The target was an HTH marR-type domain-containing protein from Thermodesulfobacteriota.

Target sequence: MEIDYADNILVSLRRIIRSIDQHNKQLDRRYELTVPQVVCLRKLLSDGELSPGQLAKAIYLSQATVTGIIDRLEAKGLVTRERSTVDRRKILVRLTDRGTRTANDVPWPLQEGFSEKLNALDEAEKKQIDATLKQLVEMMETPALAYWVFGNDTTAAESGMIHPTE

Starting binder sequence: LPYKLTPAQKDFALFLLRRRLRFFGFILAEALKEAAEEGDSKSPRAEIKSVREVMAETTEMIEAVKNN

Predicted starting complex, target first:
Amino acid sequence: MEIDYADNILVSLRRIIRSIDQHNKQLDRRYELTVPQVVCLRKLLSDGELSPGQLAKAIYLSQATVTGIIDRLEAKGLVTRERSTVDRRKILVRLTDRGTRTANDVPWPLQEGFSEKLNALDEAEKKQIDATLKQLVEMMETPALAYWVFGNDTTAAESGMIHPTE
Amino acid sequence: LPYKLTPAQKDFALFLLRRRLRFFGFILAEALKEAAEEGDSKSPRAEIKSVREVMAETTEMIEAVKNN
């Protein structure tokens, strides 16, 4: 039996991404947020307060695009713009308390019972899955792809095979 | 694209590019809605232009991958 590991990995990644997209769509209905808005909230959760330019760079969007997203999030009470206490020439975008709760409500993975199935594995099996995924993330070394694919900027934001912003 | 893609690579690239198109589609839809609801002083015209350019580039890349 011949095994094409590259093909299997790509199929598996697409299935994982689709599962994340399905969960994010459900949260969109719950909070009336679009995927781009969720992506921005999660980046602010991970990195803390950022200027609009820093956020635009971090998620590979134009500043015009990010400014529009920030305006909409601010109108919903999920972020605020505040002048930096360190450099008062800078305006920083930060999560409100409600924004923080919203960003935290998008857990991965999204299917019921995942944590139970994971905890049923022995420690060596869990460590191997963790190490294998980290290796895969490093092999997919574009932050833009990881940001679009996983919606999580702490573990997946730094990898990818395709550059969606190019 | 300068390289020949395997069928699996082509399928994955198309999946990601179409996902990117949907992502910017959300932004465009909201920006257009705001432009229709607000006056000229609040129009997100720069945002709309930027998003349309990215979506056009993404569409061109989808066609290039399909023809690879």

All structures and outcomes described here were computed with a structural model, and they remain predictions that no measurement has verified.

## Mutant 1: Arg19His, Phe24His, Glu30Leu

Three edits were made in the first helix of the starting binder, which served as the template. Arg19 had lain against target Ile17 and formed a salt bridge with target Asp21. Phe24 had touched target Leu61, while Glu30 had contacted target Thr34 and Arg72 and hydrogen-bonded to Gln37.

Together, the edits were expected to reduce affinity greatly, and no reliable binding mode emerged. Removing a salt bridge and a hydrogen bond at once may have been responsible, but no single edit could be blamed.

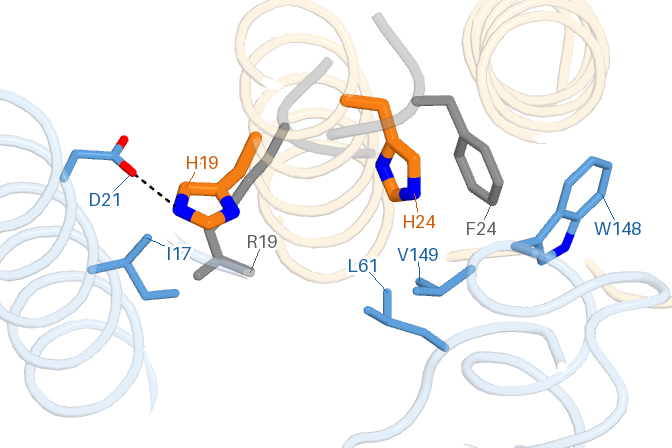
Arg19His and Phe24His near target Ile17, Asp21 and Leu61, with old side chains in gray, new ones in orange and target residues in blue. Each close-up shows one of several predicted models, with close polar atoms joined by dashes; the text goes by what most predictions agree on, which may be fewer bonds.

## Mutant 2: Arg20Phe

Binder Arg20, in the first helix, had only grazed target Glu166. Replacing it with phenylalanine was expected to reduce affinity sharply. The model could no longer place the binder with confidence. So faint a contact did not explain the loss, although the positive charge may have suited the target's acidic tail.

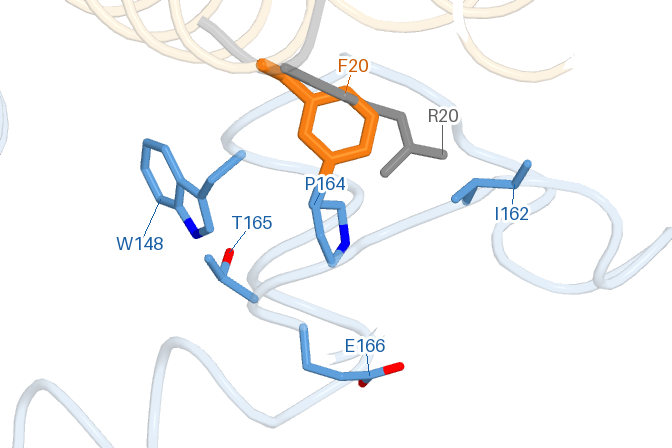
Arg20Phe with target Trp148, Ile162 and Glu166.

## Mutant 3: Asp11Glu, Arg20Glu, Glu34Met

In the binder's first helix, Asp11 and Arg20 had brushed target Arg14 and Glu166, respectively, and Glu34 had formed a salt bridge with target Arg72. The combination was expected to reduce affinity.

Glu11 gained a salt bridge to target Arg14, Glu20 skimmed target Met161, and Met34 rested against Arg72 without pairing with its charge. The new bridge perhaps could not offset the lost one and the charge reversal at position 20.

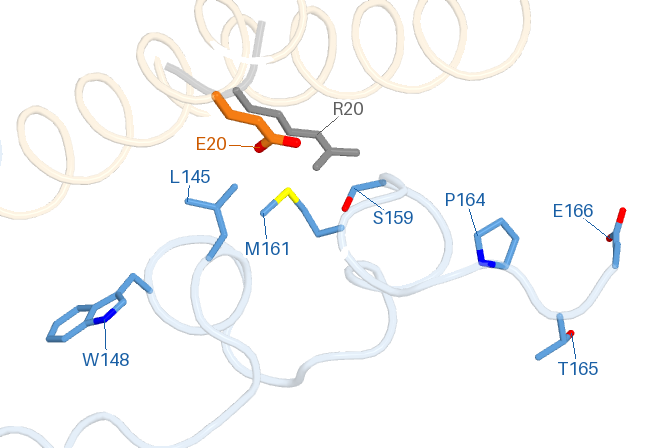
Arg20Glu with target Trp148, Met161 and Glu166.

## Mutant 4: Glu47Gln

Glu47, in the binder's second helix, had made another salt bridge to target Arg72. A reduction in affinity was expected from its neutral counterpart. Gln47 hydrogen-bonded to target Arg72 and the Thr65 backbone and lay against Thr65 and Gly68, while binder contacts with target Pro143 and Trp148 appeared elsewhere. The negative charge was apparently worth more than these additions.

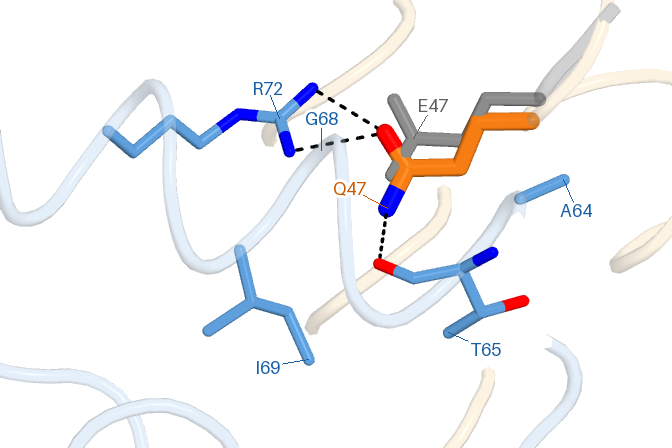
Glu47Gln with target Thr65, Gly68 and Arg72.

## Mutant 5: Phe26Glu

The ring of Phe26, in the binder's first helix, had rested on target Thr34 and Pro36. Glutamate here was expected to enhance affinity, and this mutant became the template.

Glu26 kept both contacts and added a hydrogen bond to the backbone of target Val35. Backbone amides at the start of a helix often lack partners and welcome a carboxylate, which probably outweighed the nearby negative charge of target Asp28.

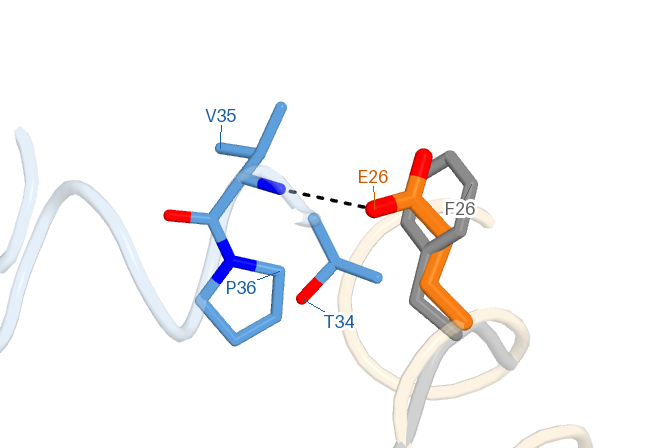
Phe26Glu with target Thr34, Val35 and Pro36.

## Mutant 6: Ala8Lys

Ala8, early in the binder's first helix, had touched target Asp7. With lysine in its place, affinity was expected to stay about the same, and the edit was not kept. Lys8 met Asp7 without forming a salt bridge, so its charge probably contributed little. New contacts from binder Tyr3, Met61 and Asn68 to target Trp148 brought no evident benefit.

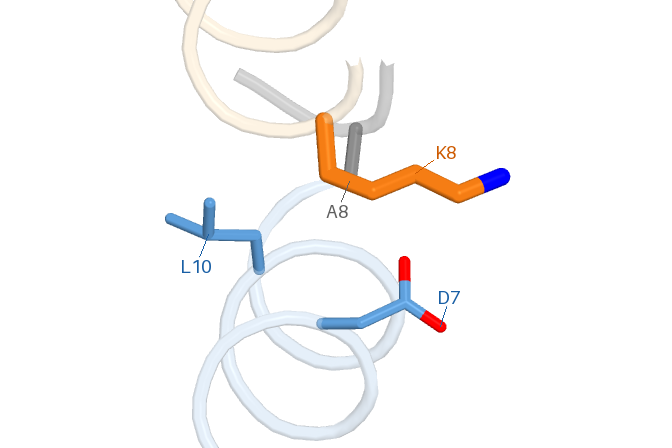
Ala8Lys with target Asp7 and Leu10.

## Mutant 7: Tyr3Arg

Tyr3, in the binder's opening loop, had no persistent partner on the target. Arginine was expected to leave affinity essentially unchanged, so the template stood. Arg3 reached target Trp148, but a contact from a presumably mobile chain end may repay little more than the cost of holding it still.

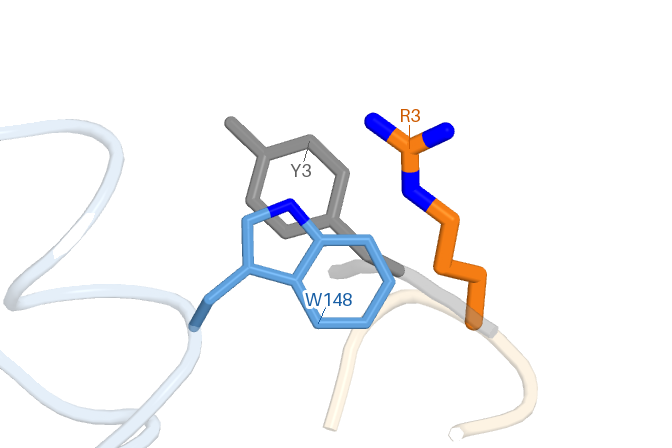
Tyr3Arg with target Trp148.

## Mutant 8: Ala31Leu

Ala31, in the binder's first helix, had made only glancing contact with target Arg72. Leucine was expected to reduce affinity severely. No dependable complex was obtained. The larger side chain may have crowded Arg72, around which the binder's acidic residues gathered.

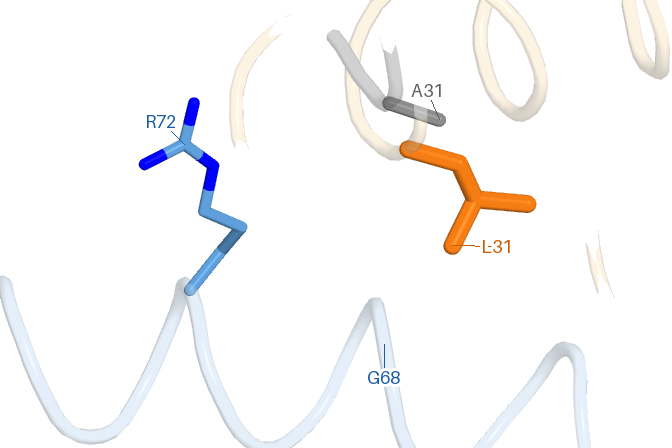
Ala31Leu with target Gly68 and Arg72.

## Mutant 9: Phe23Trp

Phe23, midway along the binder's first helix, had nestled among target Val35, Pro36 and Leu61. Enlarging the ring was expected to reduce affinity.

Trp23 retained those partners and added target Val39, but binder Glu26 moved away from target Thr34, Pro36 and Asp28. The indole seemed to fit this hydrophobic patch only by disturbing its neighbor one helical turn away.

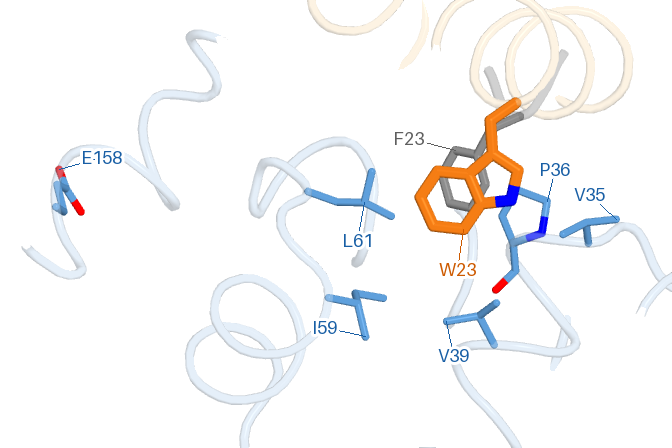
Phe23Trp with target Val35, Pro36, Val39 and Leu61.

## Mutant 10: Phe15Arg, Arg20Tyr, Ala46Glu

Binder Phe15 had lain across target Arg14, Ile17 and Arg18. In this template Arg20 had just reached target Asp153, and Ala46, in the second helix, had grazed target Ala64. A large reduction in affinity was expected from the three edits.

The binder had no well-defined position. Arg15 would have put a positive charge beside two target arginines, and an aromatic residue at position 20 had already fared badly alone. Either could have contributed.

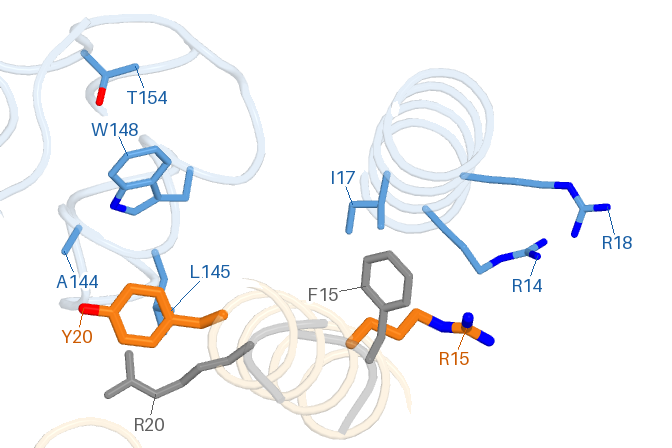
Arg20Tyr and Phe15Arg with target Arg14, Ile17, Arg18 and Trp148.

## Mutant 11: Asp11His, Leu16Trp, Ser43Asn

Binder Leu16 had contacted target Val149. Asp11 had lightly touched target Arg14, as Ser43 in the second helix had touched target Thr67 and Asp71. This mutant was expected to reduce affinity.

Trp16 added target Ile17, His11 remained marginal, and Asn43 had no lasting partner. Binder Glu26 also lost target Thr34. The bulky tryptophan may have shifted the helix, though its effect was not isolated.

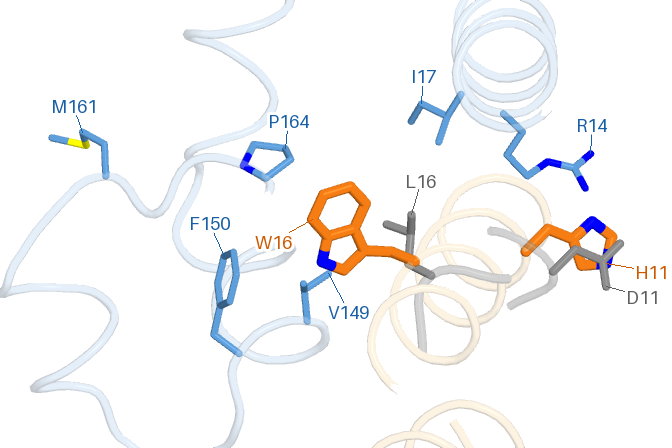
Leu16Trp and Asp11His with target Arg14, Ile17 and Val149.

## Mutant 12: Ile27Leu

Ile27, in the binder's first helix, had sat against target Pro36 and Thr65. Its isomer leucine was expected to reduce affinity. Leu27 kept both partners and gained target Ile69, so the contacts offered no explanation. Isoleucine's branching close to the backbone may simply have matched the surface better.

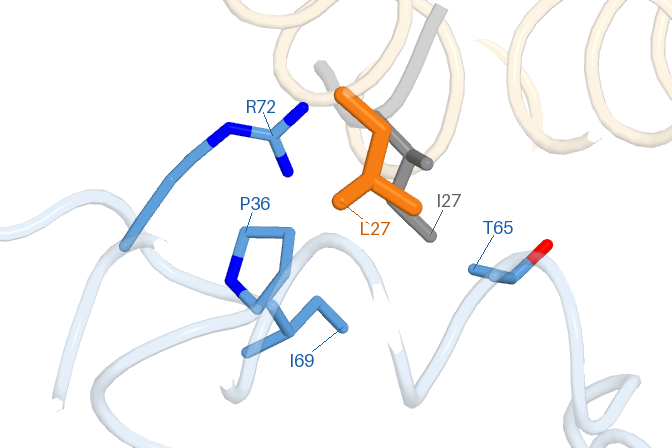
Ile27Leu with target Pro36, Thr65 and Ile69.

## Mutant 13: Arg22Glu

Arg22, in the binder's first helix, had been in slight contact with target Asp21. Reversing its charge was expected to make little difference to affinity, and arginine was retained. Glu22 formed a salt bridge with target Lys25. With both an acid and a base within reach, this position could apparently accept either charge.

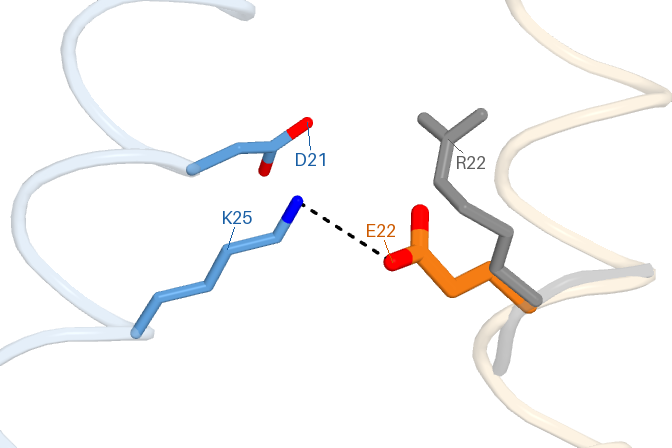
Arg22Glu with target Asp21 and Lys25.

## Mutant 14: Phe24His, Asp40Leu, Pro44Arg

Binder Phe24 had touched target Leu61. Neither Asp40, in the loop between the helices, nor Pro44, in the second helix, had held a stable contact. These edits were expected to enhance affinity, and all three entered the template.

His24 still met Leu61, while Leu40 and Arg44 had no steady partners. Binder Phe23 gained target Val39, and binder Val51 gained target Thr65. A subtle reseating of the helices was plausible, but the credit could not be divided. The result did suggest that Phe24His alone had not caused the first mutant's loss.

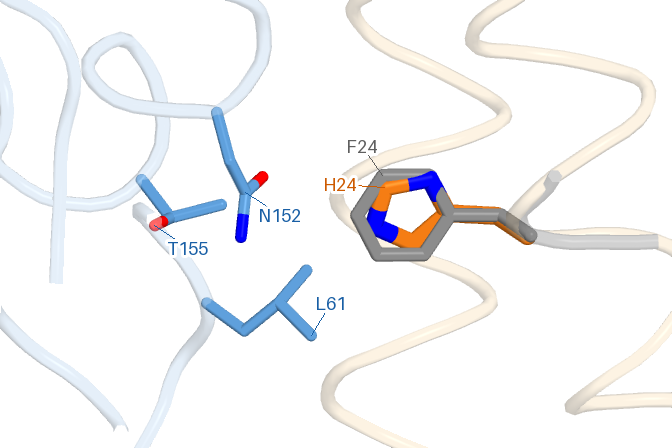
Phe24His with target Leu61, Asn152 and Thr155.

## Mutant 15: Glu30Asp

Binder Glu30 had hydrogen-bonded to target Gln37 and leaned on target Arg72. Shortening it by one methylene was expected to enhance affinity, and the edit was carried forward.

Asp30 preserved both interactions. Binder Ile27 now reached target Ile69, and binder Arg44 formed a salt bridge with target Asp71. Meanwhile, binder Phe12 lost target Val149, and Arg20 lost a hydrogen bond to the target's Gly151 backbone. The shorter acid probably let this end of the binder settle closer.

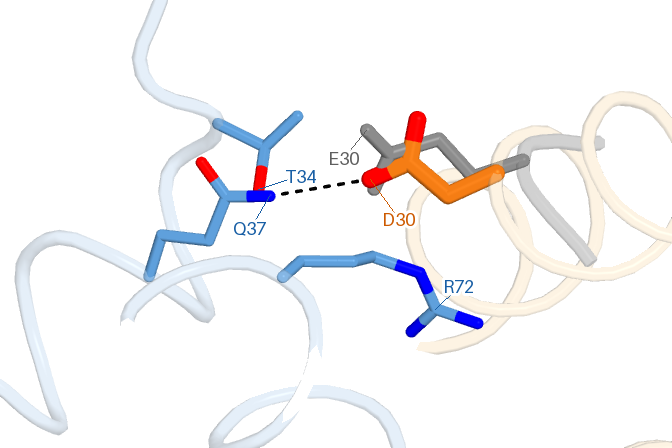
Glu30Asp with target Thr34, Gln37 and Arg72.

## Mutant 16: Leu17Glu, Glu26Lys, Asn68Phe

Binder Leu17 had brushed target Trp148 and Val149, and the terminal Asn68 had rested on Trp148. Glu26 had contacted target Pro36 and hydrogen-bonded to the Val35 backbone. Together, the replacements were expected to reduce affinity substantially.

The binder adopted a different orientation, with Glu17 against target Val35, Phe68 against target Val39, Ile59 and Tyr60, and Lys26 lacking a regular partner. Lysine cannot accept a backbone amide's hydrogen bond, which may have helped unseat the binder, though the other edits could also have done so.

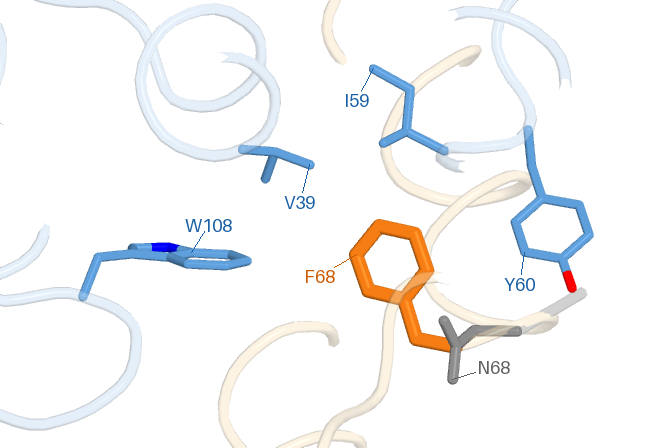
Asn68Phe with target Val39, Ile59 and Tyr60, with the old binder laid onto the new pose.

## Mutant 17: Phe23Met

Binder Phe23 had occupied the patch formed by target Val35, Pro36 and Leu61. Methionine was expected to reduce affinity markedly.

Met23 kept only Pro36. Binder Ile27 picked up target Leu61, but the salt bridge from binder Arg44 to target Asp71 disappeared. Taken with the tryptophan result, this suggested a site sized for a phenyl ring, which a slender, flexible chain could not fill.

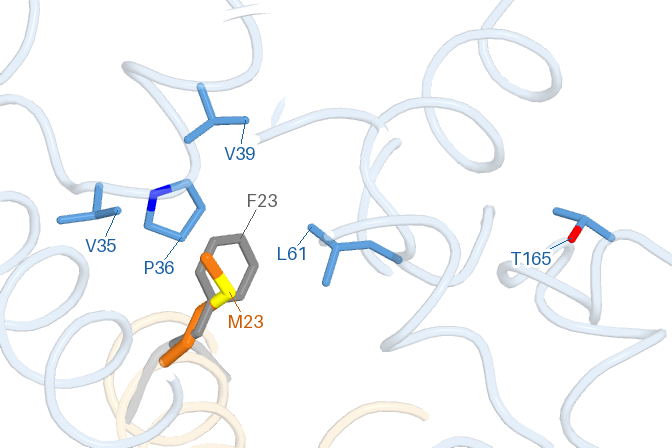
Phe23Met with target Val35, Pro36, Val39 and Leu61.

## What the predictions favored

The best design was mutant 15, which carried Phe24His, Phe26Glu, Glu30Asp, Asp40Leu and Pro44Arg. Its interface was modelled with confidence, and it was expected to bind far more strongly than the starting design.

Final binder sequence: LPYKLTPAQKDFALFLLRRRLRFHGEILADALKEAAEEGLSKSRRAEIKSVREVMAETTEMIEAVKNN

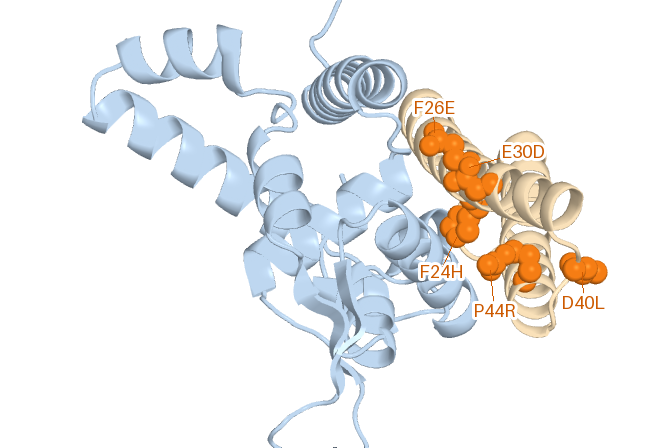
The final complex, with the target in pale blue, the binder in pale orange and side chains that differ from the start as orange spheres.

The predictions favored a helix that laid hydrophobic side chains across two target patches. Binder Phe12 and Phe15 covered the stretch from target Leu10 to Arg18, with Leu16 on target Val149 and Arg19 paired with target Asp21, although none was tested alone. At the second patch, around target Pro36, phenylalanine was preferred at binder position 23 and isoleucine at 27.

Beside that patch, the model favored acids on the binder: Glu26 for the target's Val35 backbone, the short Asp30 for Gln37, and Glu47, accompanied by Glu34, for Arg72. Binder Arg44 added a salt bridge to target Asp71.

Changes at binder positions 3, 8 and 22 made little predicted difference. The changes to avoid were neutralizing Glu47, resizing Phe23, replacing Arg20 with an aromatic residue and adding bulk at Ala31. Extra contacts alone were a poor guide, and the predictions favored side chains whose size and charge matched the target surface.